# Designing a minibinder against methyltransferase-like protein 5

A tryptophan near the N-terminus marks the binding site on methyltransferase-like protein 5 from Sulfolobaceae. It lies beside a tyrosine on a largely helical, leucine-rich surface, faced here by a two-helix binder of 64 residues.

Target sequence: MAQIVWHAYISGHISGKKVADLGCGTGVFCLAISLLNGYCTCIEIDLESLEVVRNLKYELGLEMDLINADATNFTGKFDTVIQNPPFGVVRRGIDLEFLKSAFNIANVIYSIHKSNTKSREIIANLAKENGFKAEVISERYKLKPYYPWHREKIYEYLVDIYFFSKLSR

Starting binder: SEPARIRRKFATAKRKMKRLLAEADPSTPKGRRAYRLLKRATEEFEEIHEAYLRLVPERRRAAA

Computed backbone of the complex, before any changes:
């Protein structure tokens, strides 16, 4: 998780930039982005999750914006989107709805998706349809769960980290 | 207490990251070392955040 923020930082897409975290959850990206001199907006539909972020923002004295909204239908203008969309457990294709929302608000996007060949093809086609180049910058990255009795399942949740950039034409 | 310990870890991590960010400079060996240390500090910050979440009631945590 920290590696996506770090990759965006060394690429010049964080410091001094307006960054959106679509579906930010408990705010780990925006908290880190704010410490790296980014101007982060955390968009989350779950108010209880946003309360956690708000408490940490206050405790750490960080400047960042919190918006209680549906990230799949969010509008705005940002330099960069960094997101870890919910997997299809919530609803089928919700990760693609997050990605379409990101394409409408920024020209630079970092997004995490489940690793499989079918998803890579679908995501690449969606990016092309929206005028973006898609690159996989980290393949088959392992996500660590919080629940110890489910540790053997973490190796089934391999993700790819995508970088999208708006094409000139 | 555990909450106080985690809050101190956050404060320490914030100070470290801000110092390293000011020192980071890709044009010098010291500046490049500061970049490497900043990368690690960002990773450590995520670990502290994970520890904080274990203190929050479960239904207030976001889905992973």
């Amino acid at each position: 998780m920290a590696q996506i923020v770090w990759h965006a930082y060394i690429s010049g897409h964080i410091s001094g930039k307006k960054v959106a975290d679509l579906g930010c959850g408990t705010g780990v990206f925006c908290l880190a982005i704010s410490l790296l001199n980014g101007y982060c907006t955390c968009i989350e539909i779950d108010l209880e999750s946003l309360e956690v972020v708000r408490n940490l923002k206050y405790e750490l004295g960080l400047e960042m914006d919190l918006i209680n909204a549906d990230a799949t239908n969010f509008t705005g203008k940002f330099d960069t989107v960094i997101q870890n969309p919910p997997f299809g457990v919530v609803r089928r294709g919700i990760d693609l709805e997050f990605l379409k929302s990101a394409f409408n608000i920024a020209n630079v996007i970092y997004s995490i998706h489940k690793s499989n060949t079918k998803s890579r093809e679908i995501i690449a086609n969606l990016a092309k349809e929206n005028g973006f180049k898609a690159e996989v910058i980290s393949e088959r990255y392992k996500l660590k769960p919080y629940y110890p009795w489910h540790r053997e399942k973490i190796y089934e949740y391999l993700v790819d980290i995508y970088f999208f950039s708006k094409l000139s034409r | 207490s555990e909450p106080a310990r985690i809050r101190r870890k956050f404060a320490t991590a914030k100070r470290k990251m801000k110092r390293l960010l000011a020192e980071a400079d890709p044009s010098t060996p010291k500046g490049r070392r500061a970049y490497r240390l900043l990368k690690r500090a960002t990773e450590e910050f995520e670990e502290i955040h994970e520890a904080y979440l274990r203190l929050v009631p479960e239904r207030r945590r976001a889905a992973a």

Nothing was tested in the laboratory, so all structures and binding outcomes are computed predictions. Each trial mutates the parent, the best design so far, and only an improvement replaces it. Residues belong to the binder unless identified as the target's.

## Trial 1: L21H/T42I

Problem: How do L21H in helix 1 and T42I in helix 2 affect the starting design?

Solution: The pair is predicted to strengthen binding and is carried forward. T42 only grazed the surface, whereas the larger, nonpolar I42 rests against target A2, V5, W6 and L36. H21 keeps leucine's packing partners and adds a hydrogen bond to target Y9. Either mutation could be responsible.

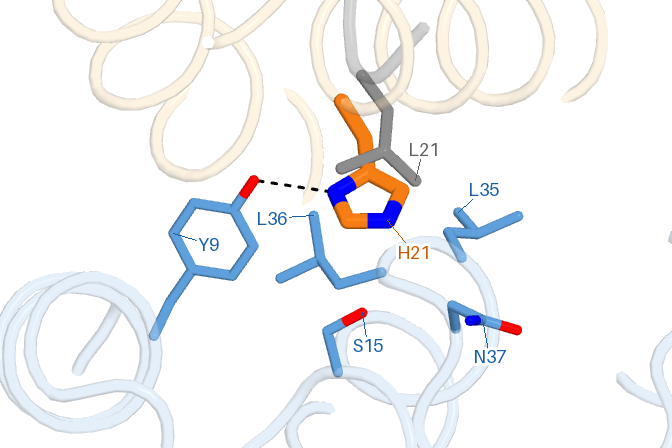
L21H is shown near target Y9, L36 and N37, with the old side chain gray, the new orange and target residues blue. These views use one predicted model apiece and draw its polar contacts as dashes; the discussion ignores those that don't recur across predictions.

## Trial 2: A11R/E46I

Problem: What follows from A11R/E46I?

Solution: The variant comes out level with the parent in the prediction. In helix 2, I46 gives up glutamate's hydrogen bond to the target A2 backbone but gains packing and a backbone hydrogen bond with target Y146, perhaps an even trade. R11, in helix 1, only brushes target L60.

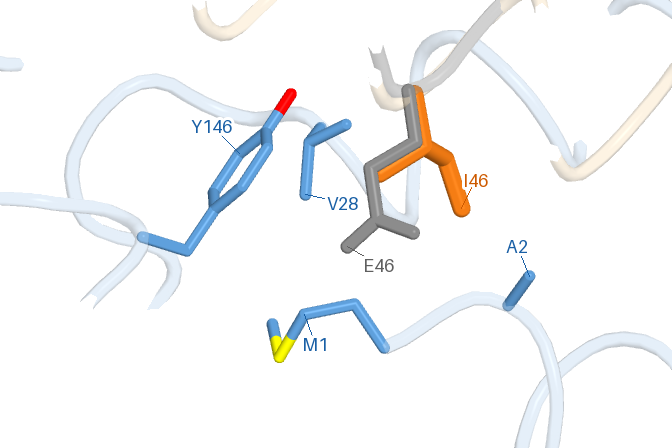
E46I appears beside target M1, A2, V28 and Y146.

## Trial 3: A24K/R59L

Problem: How does A24K in the loop fare alongside R59L in helix 2?

Solution: The variant underperforms badly in silico. K24 settles against target Y9, while L59 loses arginine's faint contacts. The binder shifts, separating H21 from target L36 and Y35 from target Y9. The longer lysine may crowd this region, though neither mutation is tested alone.

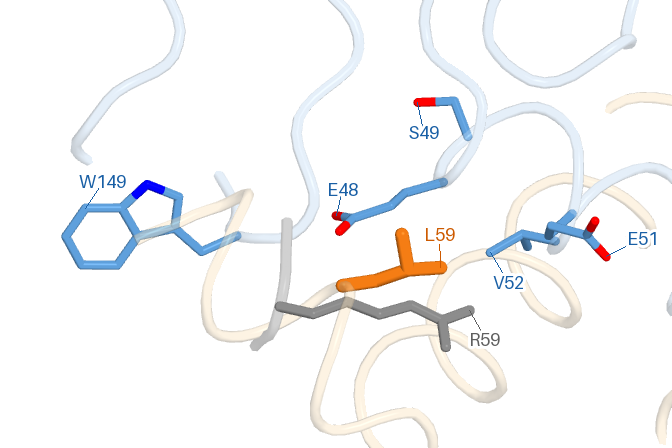
R59L is drawn with target E48, V52 and W149.

## Trial 4: E46D/R54H

Problem: Does E46D/R54H, in helix 2, alter the prediction?

Solution: Predicted binding is about the same. The shorter D46 still reaches target M1 but loses target A2 and V28, while H54 makes a new contact with target Y147. Glutamate's reach may be dispensable, or the histidine may compensate.

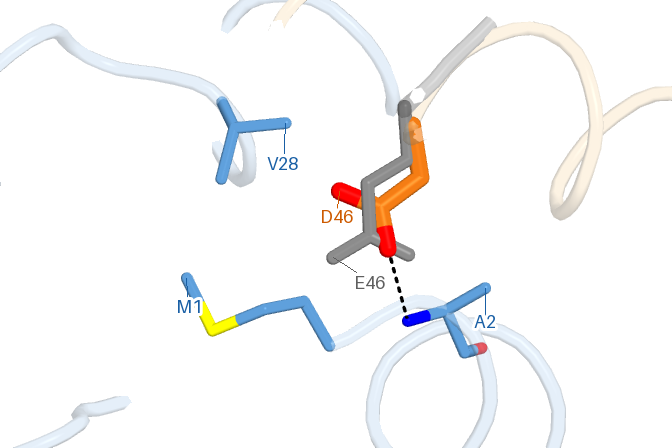
E46D is shown with target M1, A2 and V28.

## Trial 5: R7N/R54Y

Problem: R7N/R54Y removes an arginine from each helix. What happens?

Solution: By the model, this variant is about as likely to bind as the parent. N7, like the parent's R7, only skims target E59. Y54 gains contact with target P148, with no evident benefit.

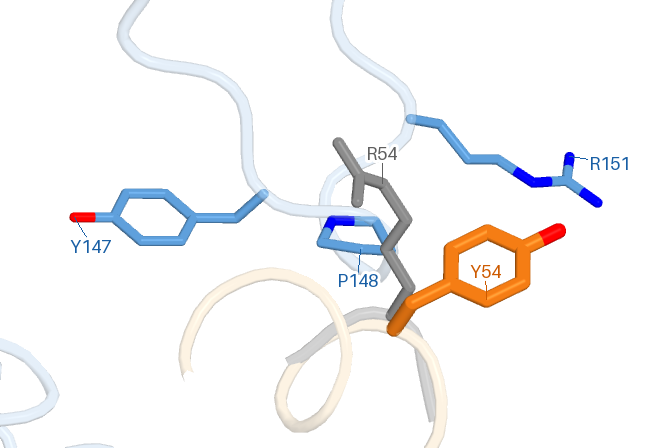
R54Y appears near target Y147, P148 and R151.

## Trial 6: I42L/E46Q

Problem: How does the site respond to I42L/E46Q?

Solution: The variant matches the parent in silico. L42 loses target L36 but still covers target A2, V5 and W6, suggesting that either branched hydrocarbon suits this patch. Q46 packs less widely than glutamate but keeps the hydrogen bond to the target A2 backbone.

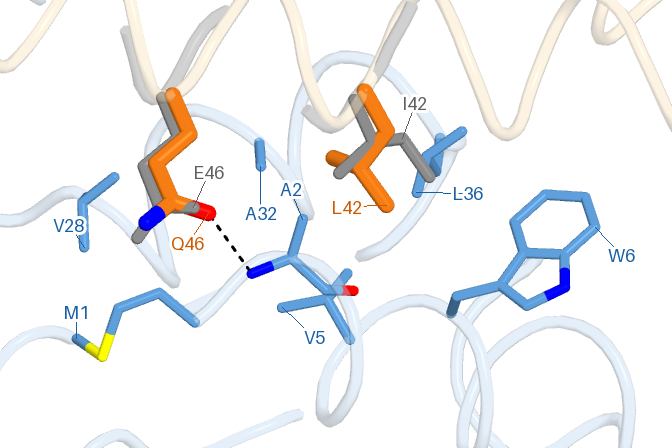
I42L/E46Q is drawn with target M1, A2, V5, W6 and L36.

## Trial 7: L38A/R60L

Problem: What is the effect of L38A/R60L in helix 2?

Solution: This is expected to be a much weaker binder. L38 lay against target Y9 and L36, whereas A38 meets only target W6. Position 60 moves from target W149 to target V52. The binder slips, and K14 loses its hydrogen bond to the target L60 backbone. Removing leucine's bulk plausibly unseats it, although R60L may contribute.

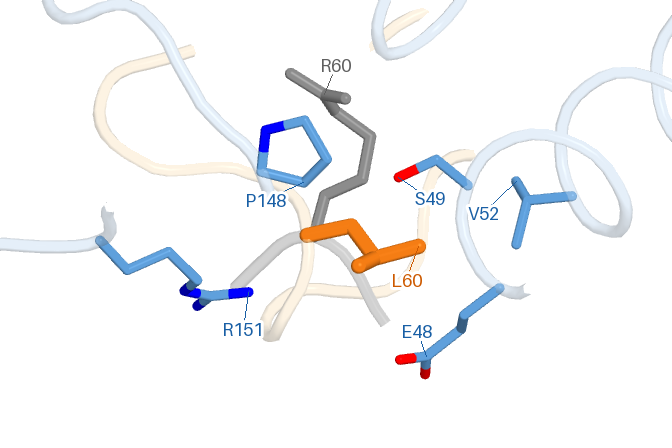
R60L is shown near target E48 and V52, with the old binder overlaid on the new pose.

## Trial 8: K14W/R61I

Problem: Where does K14W/R61I stand against the parent?

Solution: It comes out far behind in the prediction. In helix 1, W14 touches target L35 and L62 but lacks lysine's hydrogen bond to the target L60 backbone. Nearby M17, K18 and H21 all lose some packing, suggesting that the bulky ring fits poorly. A new contact between I61 and target W149 does not rescue the pair.

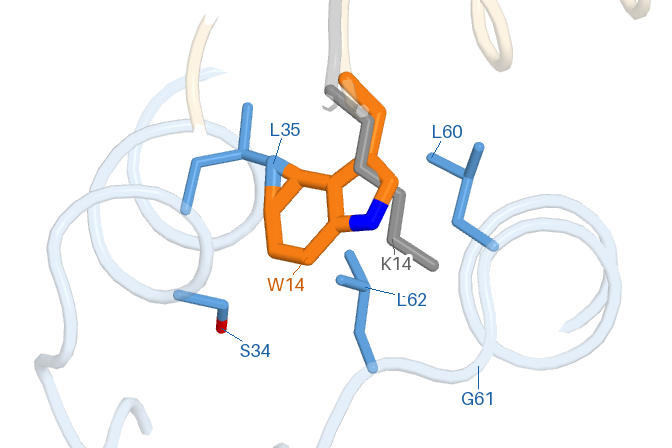
K14W appears beside target L35, L60 and L62.

## Trial 9: Y35M/F45L

Problem: Y35M/F45L replaces two aromatic residues in helix 2. What results?

Solution: The variant outperforms the parent in silico and takes its place. M35 keeps target W6 but releases target Y9, while L45 keeps target L31, A32 and L35 but releases target L60. Elsewhere, H49 gains target L31, and R60 forms a salt bridge with target E48. Slimmer side chains may let the helix seat better, though the credit cannot be divided.

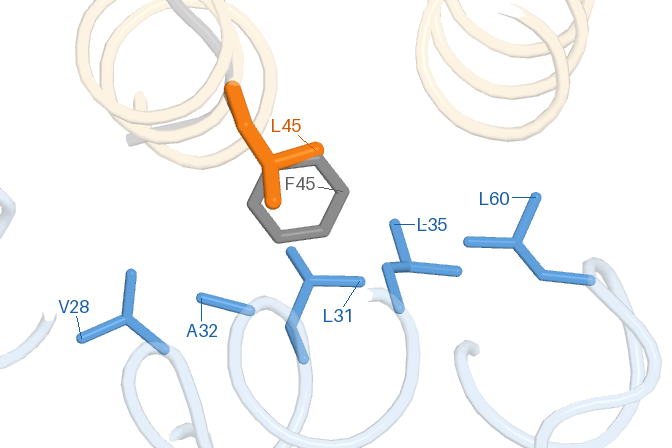
F45L is drawn among target L31, A32, L35 and L60.

## Trial 10: A11R/K39R

Problem: What does A11R/K39R do to the new parent?

Solution: Expected binding hardly changes. In helix 2, R39 lies against target W6 as lysine did, consistent with both offering a long, cationic side chain to the ring. Position 11 makes no lasting contact either way.

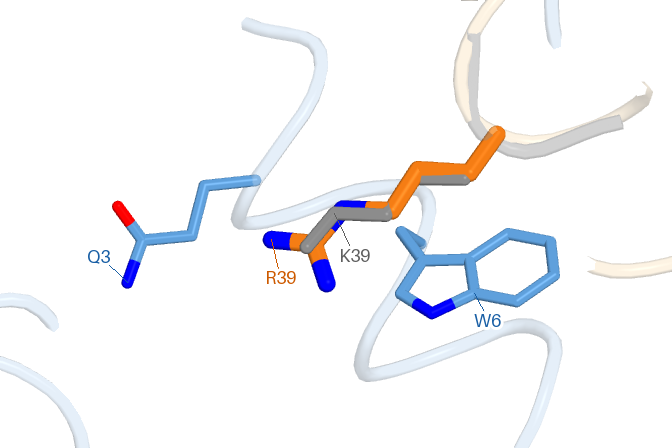
K39R is shown with target Q3 and W6.

## Trial 11: K39Y/L53I

Problem: How does K39Y/L53I in helix 2 compare?

Solution: The prediction is roughly a tie. Y39 keeps target W6 and adds target A2, while I53 keeps target T26 and adds target P148. Meanwhile I42 loses target V5, which may offset those gains.

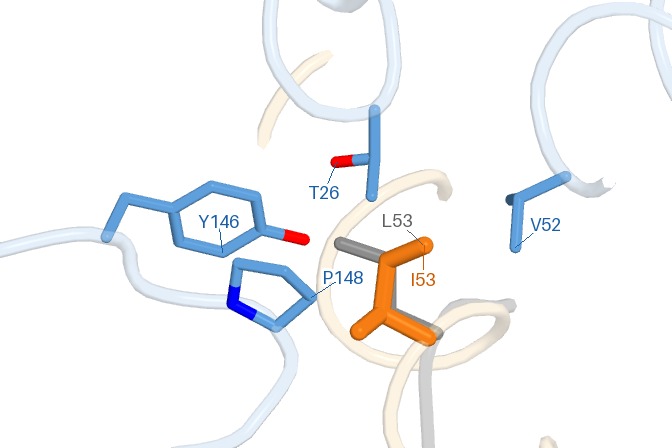
L53I appears near target T26 and P148.

## Trial 12: Y52L/R60H

Problem: What comes of Y52L/R60H, toward the end of helix 2?

Solution: The model makes this variant far less likely to bind. Y52 rested on target L56, and R60 paired with target E48. The binder now sits differently, with L52 at target W6 and H60 lacking a stable partner. Losing the aromatic packing, the charge pair or both may free this end of the helix.

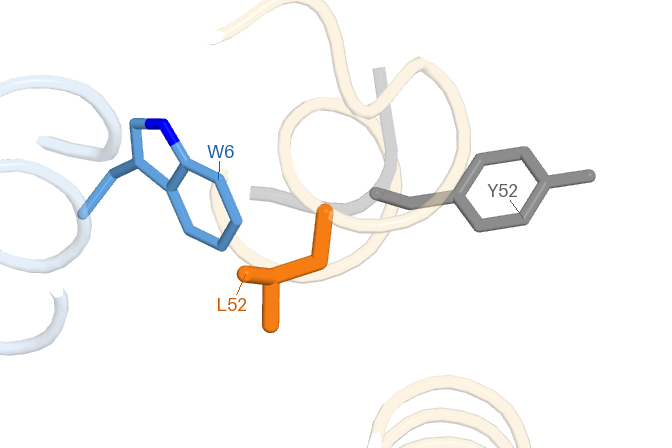
Y52L is shown with target W6, with the old binder overlaid on the new pose.

## Trial 13: K14R/L45K

Problem: How does the interface take K14R/L45K?

Solution: The pair is predicted to weaken binding sharply. K45 donates a hydrogen bond to the target V28 backbone, but it puts a charge among nonpolar target L31, A32 and L35, which is probably costly. R14 stays on target L35 yet loses the hydrogen bond to the target L60 backbone, another possible penalty.

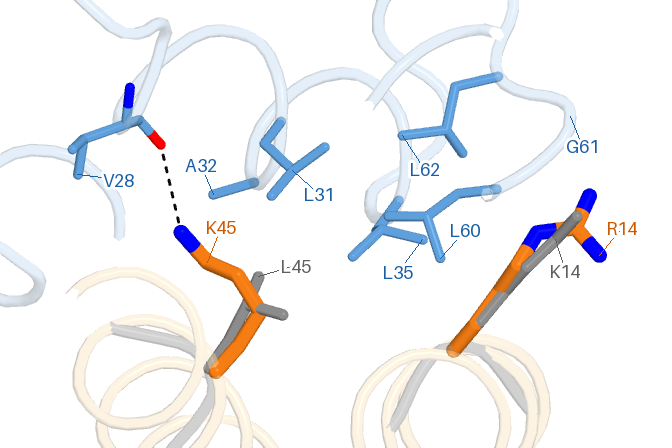
K14R/L45K is drawn with target V28, L31, A32, L35 and L60.

## Trial 14: H21L/P57K

Problem: H21L/P57K restores a starting leucine and replaces a helix 2 proline. What follows?

Solution: The variant performs much like the parent in silico. L21 trades histidine's hydrogen bonds to target Y9 and S15 for packing against target L36 and N37. K57 reaches target W149, where proline had no regular partner.

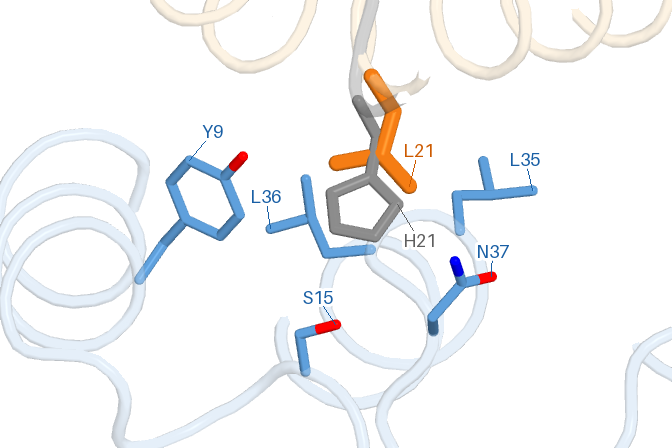
H21L appears with target Y9, S15, L36 and N37.

## Trial 15: F10M/R59T

Problem: What does F10M/R59T change?

Solution: Predicted binding holds about steady. In helix 1, M10 keeps target L60 but loses target L31 and L56, and T59 gives up a salt bridge to target E59. Y52 now packs against that glutamate and hydrogen-bonds to it, possibly making up the difference.

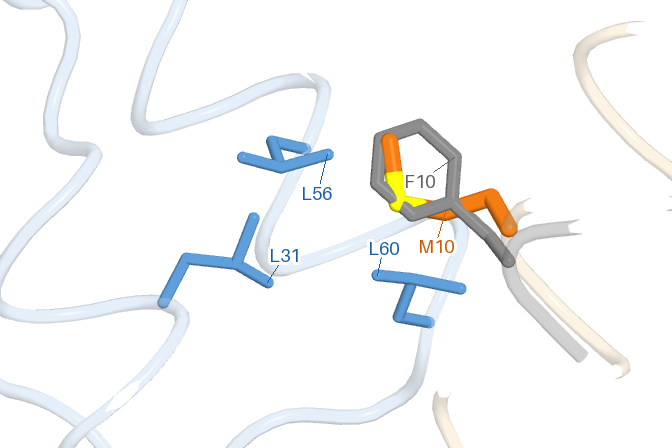
F10M is shown beside target L31, L56 and L60.

## Trial 16: L38Y/E46F

Problem: L38Y/E46F adds two rings to helix 2. How does it fare?

Solution: It falls well behind the parent in the prediction. Y38 retains leucine's partners, and F46 extends beyond target M1 to target A2, V28, F29 and A32. However, H21 loses its hydrogen bond to target S15, I42 leaves target V5, and the salt bridge from R60 to target E48 breaks. One or both rings may be too large to fit comfortably.

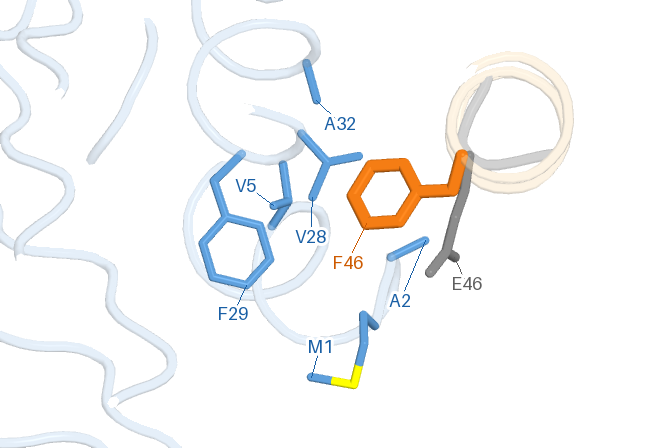
E46F is drawn among target M1, A2, V28, F29 and A32.

## Trial 17: H21L/P57A

Problem: What happens when H21L is paired with P57A?

Solution: The variant is expected to bind about as well as the parent. L21 again exchanges hydrogen bonds for packing, and A57 makes no lasting contact. Leucine and histidine thus seem interchangeable at 21, which points to T42I as the likelier source of the gain in trial 1.

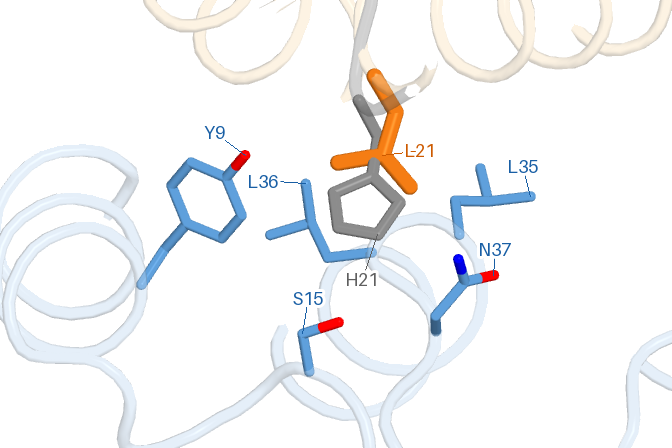
H21L is shown near target Y9, S15, L36 and N37.

## The resulting design

The best design is that of trial 9, carrying L21H/Y35M/T42I/F45L. It comes out far ahead of the start in the prediction, and its interface is modelled with confidence.

Final binder: SEPARIRRKFATAKRKMKRLHAEADPSTPKGRRAMRLLKRAIEELEEIHEAYLRLVPERRRAAA

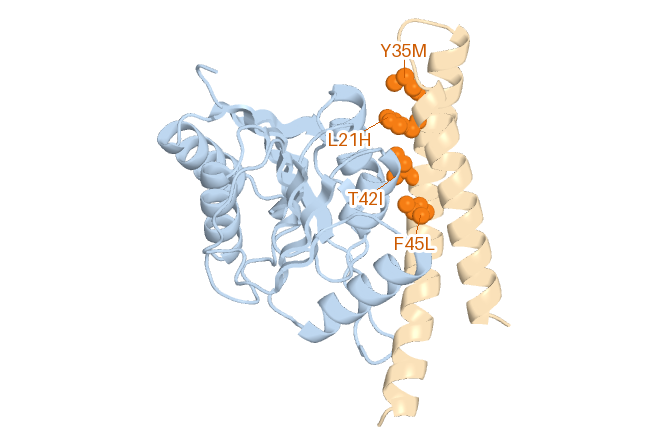
The whole complex shows the target in pale blue and the binder in pale orange, with the L21H/Y35M/T42I/F45L side chains as orange spheres.

## What this target wants

The predictions favor medium-sized nonpolar side chains along binder helix 2: leucine at 38 against target W6, Y9 and L36, isoleucine or leucine at 42 against target A2, V5 and W6, and leucine at 45 against target L31, A32 and L35. M35 adds to the cover over target W6.

Around this core, they favor keeping K14 for its hydrogen bond to the target L60 backbone, Y52 against target L56, and R60 near target E48. There is more freedom at 21 (histidine or leucine), 39 (lysine, arginine or tyrosine) and 46 (glutamate, aspartate, glutamine or isoleucine), while new peripheral contacts from 54 or 57 bring no clear predicted gain.

The predictions disfavor designs with alanine or tyrosine at 38, lysine at 45, or the tested replacements for K14, Y52 and R60. They also urge caution with phenylalanine at 46 and with A24K/R59L. Because every trial changes two residues, these preferences for single positions remain inferences.